# Designing a minibinder against a DUF469 family protein

The starting design is a 67-residue minibinder with two helices joined by a loop. Its target is a DUF469 family protein from Pseudomonadota.

Target sequence: MLKPVSKPRSRRLRKKLHIDEFQQLGFRIEFKLRPGMTDAQEDNFWDEFILEAIEANQLLFAGSETGFVVPMGSVSATPEHQQRVQTWLKARLEVFSVNIGPLMDAWYPESL

Starting binder: NLEEELEELEYLFEQFGKWIDEEYEAVKEASKSKSRLRSTEKFKEKVEEKFEEMFEFFEEELEEEEQ

Computed backbone of the complex, before any changes:
């Protein structure tokens, strides 16, 4: 029995819209930096965060101490991505609190 | 119905685009971290490409309904 890909929209269009089997997931993060950092120290933290926690895991990040993470390319974020980012942040002396949000639709988020 | 679904999707996507635009400009003005700006810029570009693809889809759907 064929699955109903019965909608007239082709696989190509479902892929363009990121719906059904092409849904992509991302997640929010929130963390707090300790007070008293200089601008140079904050910029160095951000460089290390982006290079080591985000780009090294094929992710992209937008935001500040509250932000959103999506994968590069067409894949979804995974619990392993969440764990790697959380672990990196919790290991930093600059960071005193970390909250990792649940996986959610990256393109059509109800609560974004 | 299709038009209502497309309008809702467009609205939600537009709100996401506004947020990412604001974050990009804030980072550009406030930070010397080139990697932070680069990641935000790529994120923004990804969102913009998706919006353009969605707009093209809506135009095709509306043209087909007129026939």
């Amino acid at each position: 029995m064929l699955k109903p890909v019965s909608k007239p929209r082709s696989r190509r269009l479902r892929k363009k819209l990121h719906i059904d089997e092409f849904q992509q997931l991302g997640f929010r993060i929130e963390f707090k930096l300790r007070p008293g950092m200089t601008d140079a120290q904050e910029d160095n933290f951000w460089d290390e965060f982006i290079l080591e926690a985000i780009e090294a895991n094929q992710l992209l990040f937008a935001g500040s101490e509250t932000g959103f993470v999506v994968p590069m390319g067409s894949v979804s974020a995974t619990p392993e991505h969440q764990q790697r980012v959380q672990t990196w942040l919790k290991a930093r002396l600059e960071v005193f609190s970390v909250n990792i949000g649940p996986l959610m639709d990256a393109w059509y988020p109800e609560s974004l | 119905n299709l038009e209502e679904e497309l309008e809702e999707l467009e609205y939600l996507f537009e709100q996401f685009g506004k947020w990412i635009d604001e974050e990009y400009e804030a980072v550009k003005e406030a930070s010397k971290s080139k990697s932070r700006l680069r990641s935000t810029e790529k994120f923004k570009e990804k969102v913009e490409e998706k919006f353009e693809e969605m707009f093209e889809f809506f135009e095709e759907e509306l043209e087909e309904e007129e026939q």

The second helix supplies most of the interface. Its Phe43 lies across the target's Leu60, Phe61, Ala62, Phe68 and Val70, and its Arg38 forms a salt bridge with target Glu55. From the first helix, Phe16 meets target Trp107 and Leu112, while the loop hydrogen-bonds to target Asp43 and Asp47.

All structures and outcomes here are computed, and no affinity has been measured. Each round mutates the best design so far and is compared with it.

## Round 1: Val27Asp and Glu60His

These mutations give a predicted loss. Binder position 27 only grazes target Gly63 before and after, and position 60 has no lasting contact in either form, so the contacts offer little explanation.

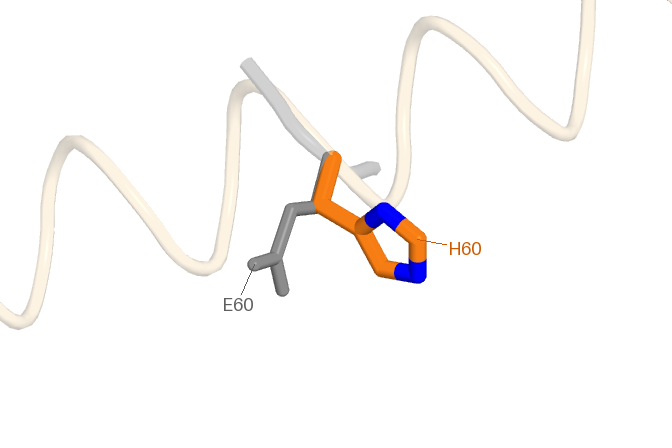
Glu60His, with the old binder overlaid on the new pose: old side chains are gray, new ones orange and target residues blue, though none is near enough to draw here. In every panel, a dashed line is a polar contact in that particular model; some don't hold up in repeat predictions, and the text doesn't count them.

## Round 2: Arg36Leu and Phe43Gln

Predicted affinity decreases. Leu36 gives up arginine's hydrogen bond to the target's Gly63 backbone but adds contact with target Ile50 and Phe61. Gln43 hydrogen-bonds to the target's Phe68 backbone while losing target Leu60 and Phe61. A polar amide probably covers this hydrophobic patch less well than a ring.

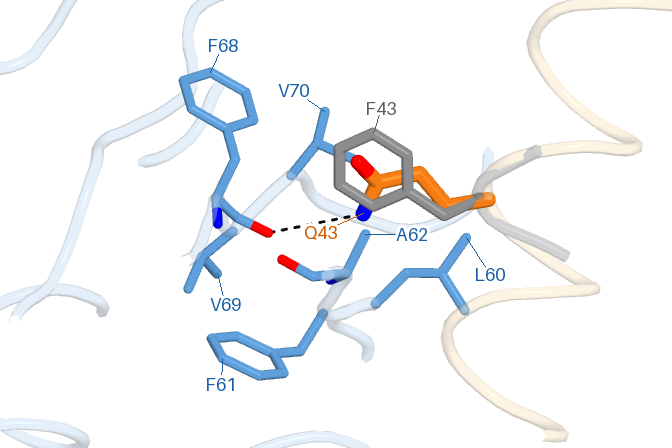
Phe43Gln beside target Leu60, Phe61, Ala62, Phe68 and Val70.

## Round 3: Leu2Lys and Arg38Tyr

The result is a large predicted loss, and the binder cannot be placed reliably. Binder Leu2 had no stable contact, whereas Arg38 paired with target Glu55. Uncharged tyrosine cannot form that salt bridge, which may contribute.

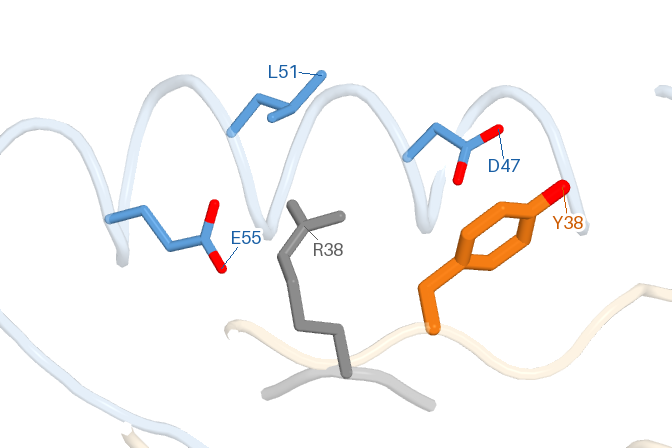
Arg38Tyr overlaid on the earlier pose, near target Asp47, Leu51 and Glu55.

## Round 4: Trp19Tyr and Lys50Met

The modelled interaction gets weaker. Met50 keeps lysine's contacts with target His18 and Trp107, but Tyr19 no longer reaches target Ala62. The smaller ring is a plausible cause, although the lost charge could also matter.

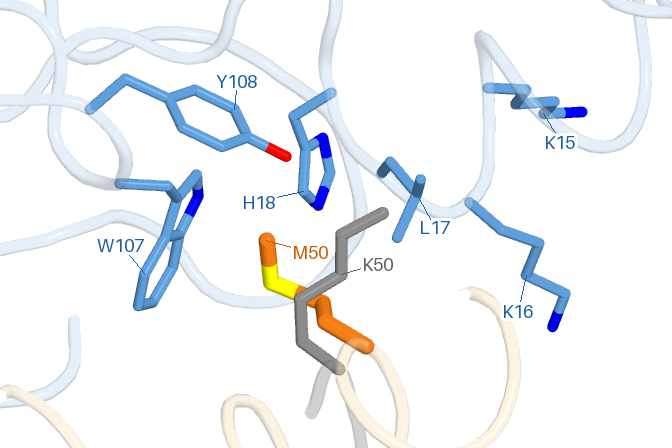
Lys50Met beside target His18 and Trp107.

## Round 5: Phe13Ala, Trp19Phe and Arg38Asp

Together these bring a predicted loss. Binder position 13 has no lasting contact either way, and Phe19 trades target Ala62 for Leu112. Asp38 loses the salt bridge to target Glu55, whose charge it now shares. Binder Ser35 also loses its hydrogen bond to target Asp47.

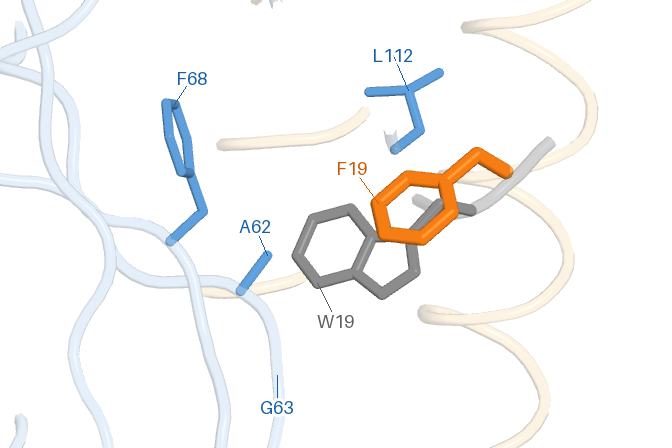
Trp19Phe with target Ala62, Gly63, Phe68 and Leu112.

## Round 6: Leu2Gly, Phe13Arg and Phe43Pro

Predicted affinity decreases sharply, leaving no trustworthy pose. Of the replaced residues, only Phe43 was steadily engaged with the target. Proline removes its ring and tends to break helices, making it the likeliest cause.

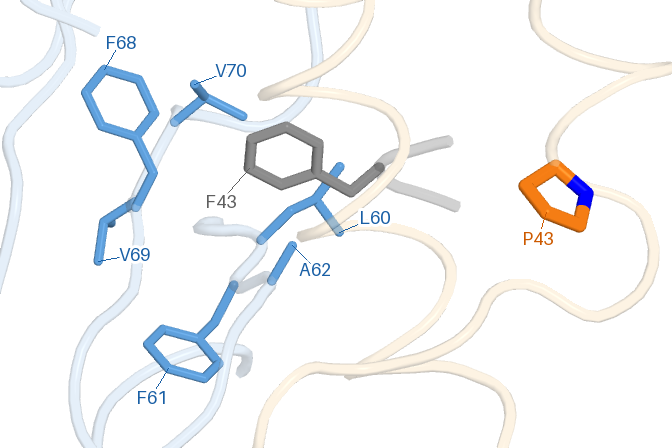
Phe43Pro overlaid on the earlier pose, by target Leu60, Phe61, Ala62, Phe68 and Val70.

## Round 7: Ser31His, Glu53Arg and Phe57Tyr

The modelled interaction gets much weaker, and the binder's placement is uncertain. Ser31 had hydrogen-bonded to target Asp43, Glu53 had brushed target Lys16, and Phe57 had rested against target Leu13 and Leu17. Arginine near a lysine, or a hydroxyl among leucines, could be unfavorable, but the causes cannot be separated.

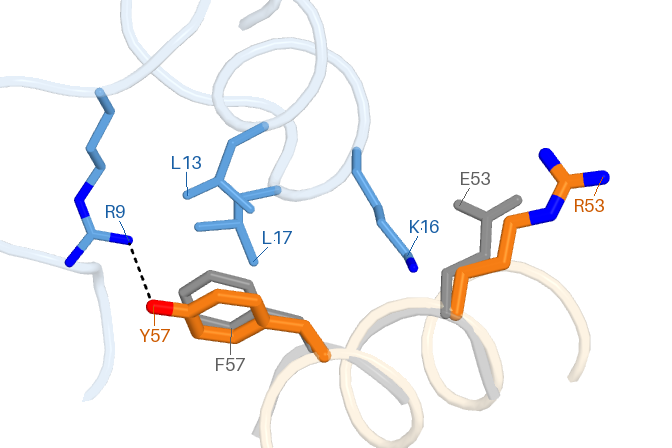
Phe57Tyr and Glu53Arg with target Arg9, Leu13, Lys16 and Leu17.

## Round 8: Lys42Arg and Phe51Tyr

This pair yields a large predicted gain. Arg42 keeps lysine's contact with target Leu60, adds target Met72 and forms a salt bridge with target Glu55. Where Phe51 had no lasting contact, Tyr51 hydrogen-bonds to the target's Trp107 backbone and leans on target Tyr108.

Both mutations add polar bonding while retaining a similar side chain, and either or both may account for the gain. Both are carried forward.

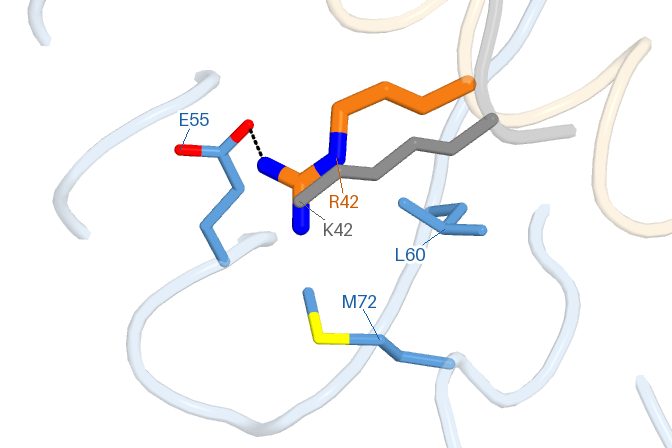
Lys42Arg with target Glu55, Leu60 and Met72.

## Round 9: Ser33Ala and Lys50Arg

A large predicted loss follows. Arg50 keeps target Trp107 and adds hydrogen bonds to target Gln24 and the Gly73 backbone, but Ala33 lacks the hydroxyl that bonded to target Asp47. Binder Leu9 and Tyr51 also leave target Tyr108. These losses may outweigh the new bonds.

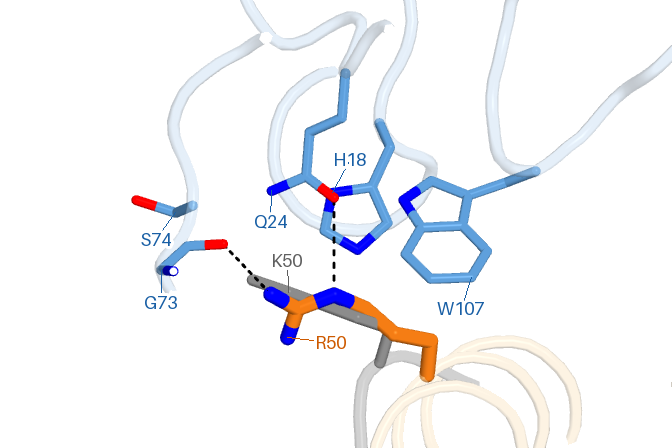
Lys50Arg with target His18, Gln24, Gly73 and Trp107.

## Round 10: Glu8Met, Lys32Arg and Glu60Tyr

Predicted affinity decreases. Arg32 preserves the backbone hydrogen bond to target Asp43. Met8 loses glutamate's contact with target Lys3, and Tyr60 loses a marginal one with target Arg12. Binder Phe16 also slips off target Pro109 and Leu112, so the cost may be partly indirect.

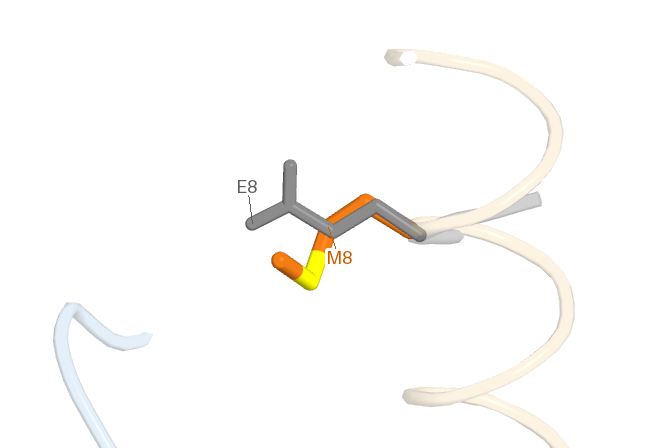
Glu8Met, with the old binder overlaid on the new pose and no target residue near enough to draw.

## Round 11: Trp19Tyr and Arg38Lys

The modelled interaction becomes much weaker. Tyr19 retains target Leu112 but, as in round 4, loses target Ala62. Lys38 stays positive yet loses the salt bridge to target Glu55, suggesting that arginine's reach or shape matters. Binder Leu9, Tyr51 and Met54 also part from target Tyr108.

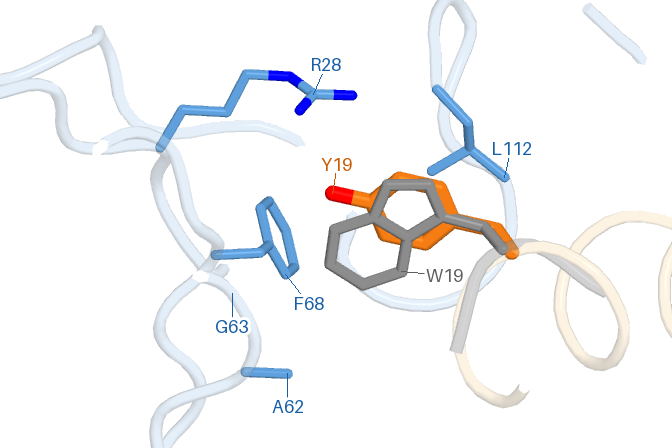
Trp19Tyr with target Ala62, Phe68 and Leu112.

## Round 12: Phe16Gln and Glu53Met

These mutations produce a predicted loss, and the pose shifts. Phe16 had nestled among target Phe68, Trp107, Pro109 and Leu112, whereas Gln16 only hydrogen-bonds to the Trp107 backbone. Met53 gains contact with target Leu13, Lys16 and Leu17, which apparently cannot make up for the missing ring.

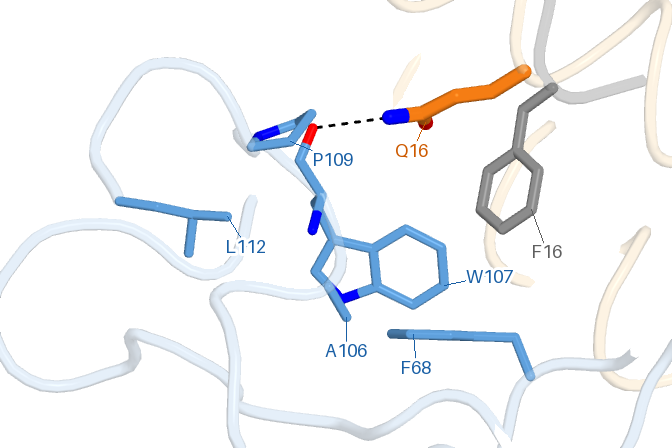
Phe16Gln with target Phe68, Trp107, Pro109 and Leu112.

## Round 13: Leu12Tyr and Arg36Leu

Predicted affinity increases. Tyr12 keeps leucine's contacts with target Leu2 and Tyr108 and adds hydrogen bonds to target Glu110 and the Met1 backbone. Leu36 extends from target Trp46 to Ile50, Phe61 and Ser64, a largely hydrophobic surface that plausibly suits it.

Both mutations are kept. Arg36Leu also appeared in round 2, so that loss more likely came from Phe43Gln.

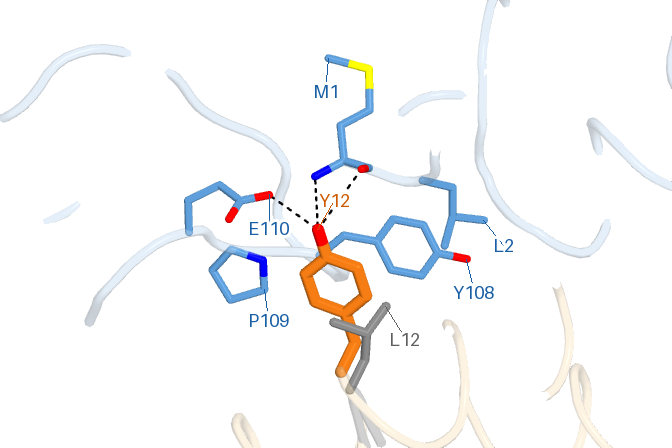
Leu12Tyr with target Met1, Leu2, Tyr108 and Glu110.

## Round 14: Glu8Leu, Thr40Val and Phe58Leu

The modelled interaction gets stronger, and all three mutations are carried forward. Leu8 still touches target Lys3 but loses the hydrogen bond to its backbone. Val40 and Leu58 keep their predecessors' contacts with target Ala62 and Leu17, respectively. Elsewhere, binder Glu4 gains a hydrogen bond to target Ser6, and binder Glu5 reaches target Leu13. Valine may suit the nonpolar Ala62 better than threonine, but the contacts single out no cause.

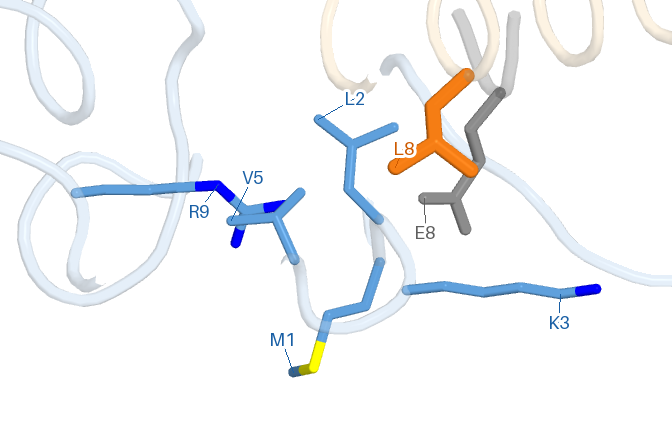
Glu8Leu near target Leu2 and Lys3.

## Round 15: Val27Asn and Lys46Phe

Predicted affinity is essentially unchanged, so neither mutation is kept. Asn27 turns a glancing contact into a hydrogen bond with the target's Gly63 backbone. Phe46 spreads onto target Val70 and Gly73 but loses lysine's bond to the Met72 backbone. Binder Tyr12 also loses its bond to target Glu110, so gains and losses may cancel.

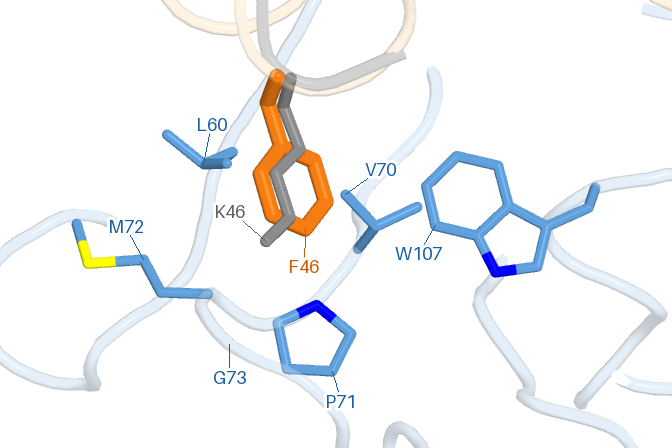
Lys46Phe with target Leu60, Val70, Met72, Gly73 and Trp107.

## Round 16: Tyr12Ile and Lys46Tyr

The outcome is a large predicted loss. Tyr46 keeps target Leu60 and Trp107 and bonds to the target backbone at Pro71 and Gly73 instead of Met72. Ile12 retains only target Tyr108, losing Met1, Leu2 and Glu110. Since a ring at binder position 46 was tolerated in round 15, removing Tyr12 is the likelier cause.

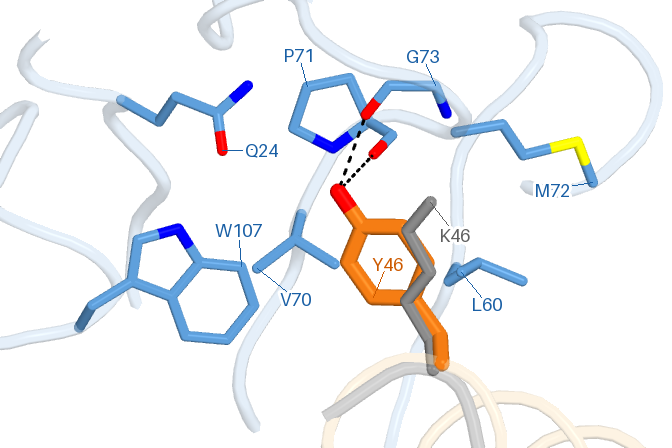
Lys46Tyr with target Leu60, Val70, Pro71, Gly73 and Trp107.

## Round 17: Leu9Val and Ser35Arg

The modelled interaction holds about level, and the best design so far stays. Val9 touches target Leu17 instead of Tyr108. Arg35 lies along target Asp47, Ile50 and Leu51 without serine's hydrogen bond to Asp47, possibly an even trade.

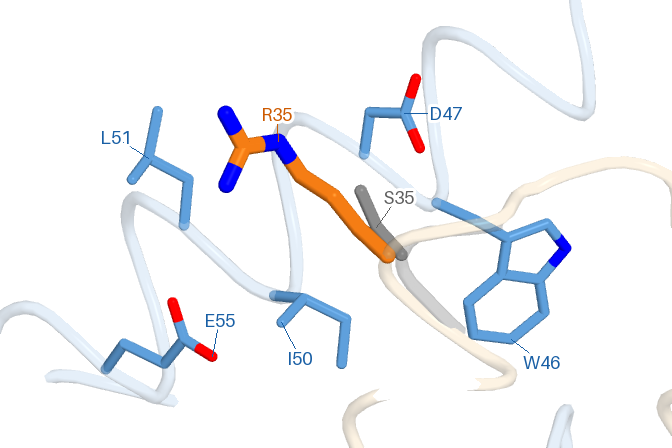
Ser35Arg with target Asp47, Ile50 and Leu51.

## The final design

The best design overall comes from round 14. It carries Glu8Leu, Leu12Tyr, Arg36Leu, Thr40Val, Lys42Arg, Phe51Tyr and Phe58Leu, with a confidently modelled interface and a large predicted gain over the start.

Final binder: NLEEELELLEYYFEQFGKWIDEEYEAVKEASKSKSLLRSVERFKEKVEEKYEEMFEFLEEELEEEEQ

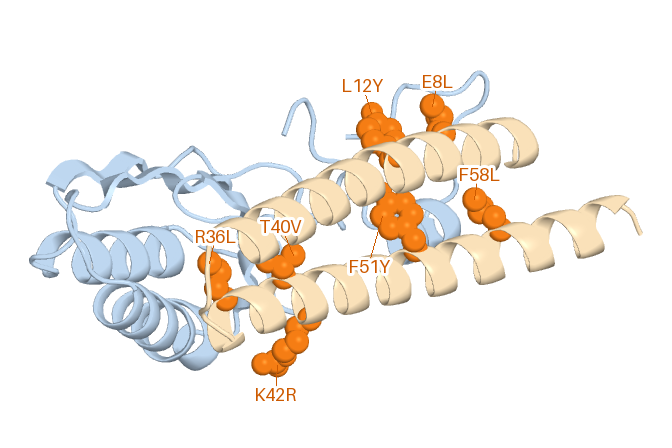
The final complex, with the target pale blue, the binder pale orange and side chains that differ from the start as orange spheres.

## What the predictions favor

Mutations always came in groups, so individual preferences are inferences. The predictions favor an aromatic core on the binder: Phe43 over the target's Leu60 to Val70 patch, Phe16 against target Trp107 and Pro109, and Trp19 spanning target Ala62 and Leu112. Leu36 and Val40 extend this nonpolar surface.

Around the core, they favor tyrosines that both pack and hydrogen-bond, with binder Tyr12 reaching target Met1 and Glu110, and binder Tyr51 the target's Trp107 backbone. Binder Arg42 pairs with target Glu55. Arg38 also seems worth keeping, since every variant replacing it shows a predicted loss, although its salt bridge is absent from the final model.

The predictions disfavor glutamine at binder positions 16 and 43, proline at 43, smaller rings at 19 and isoleucine at 12. New hydrogen bonds do not appear to compensate for losing the aromatic packing.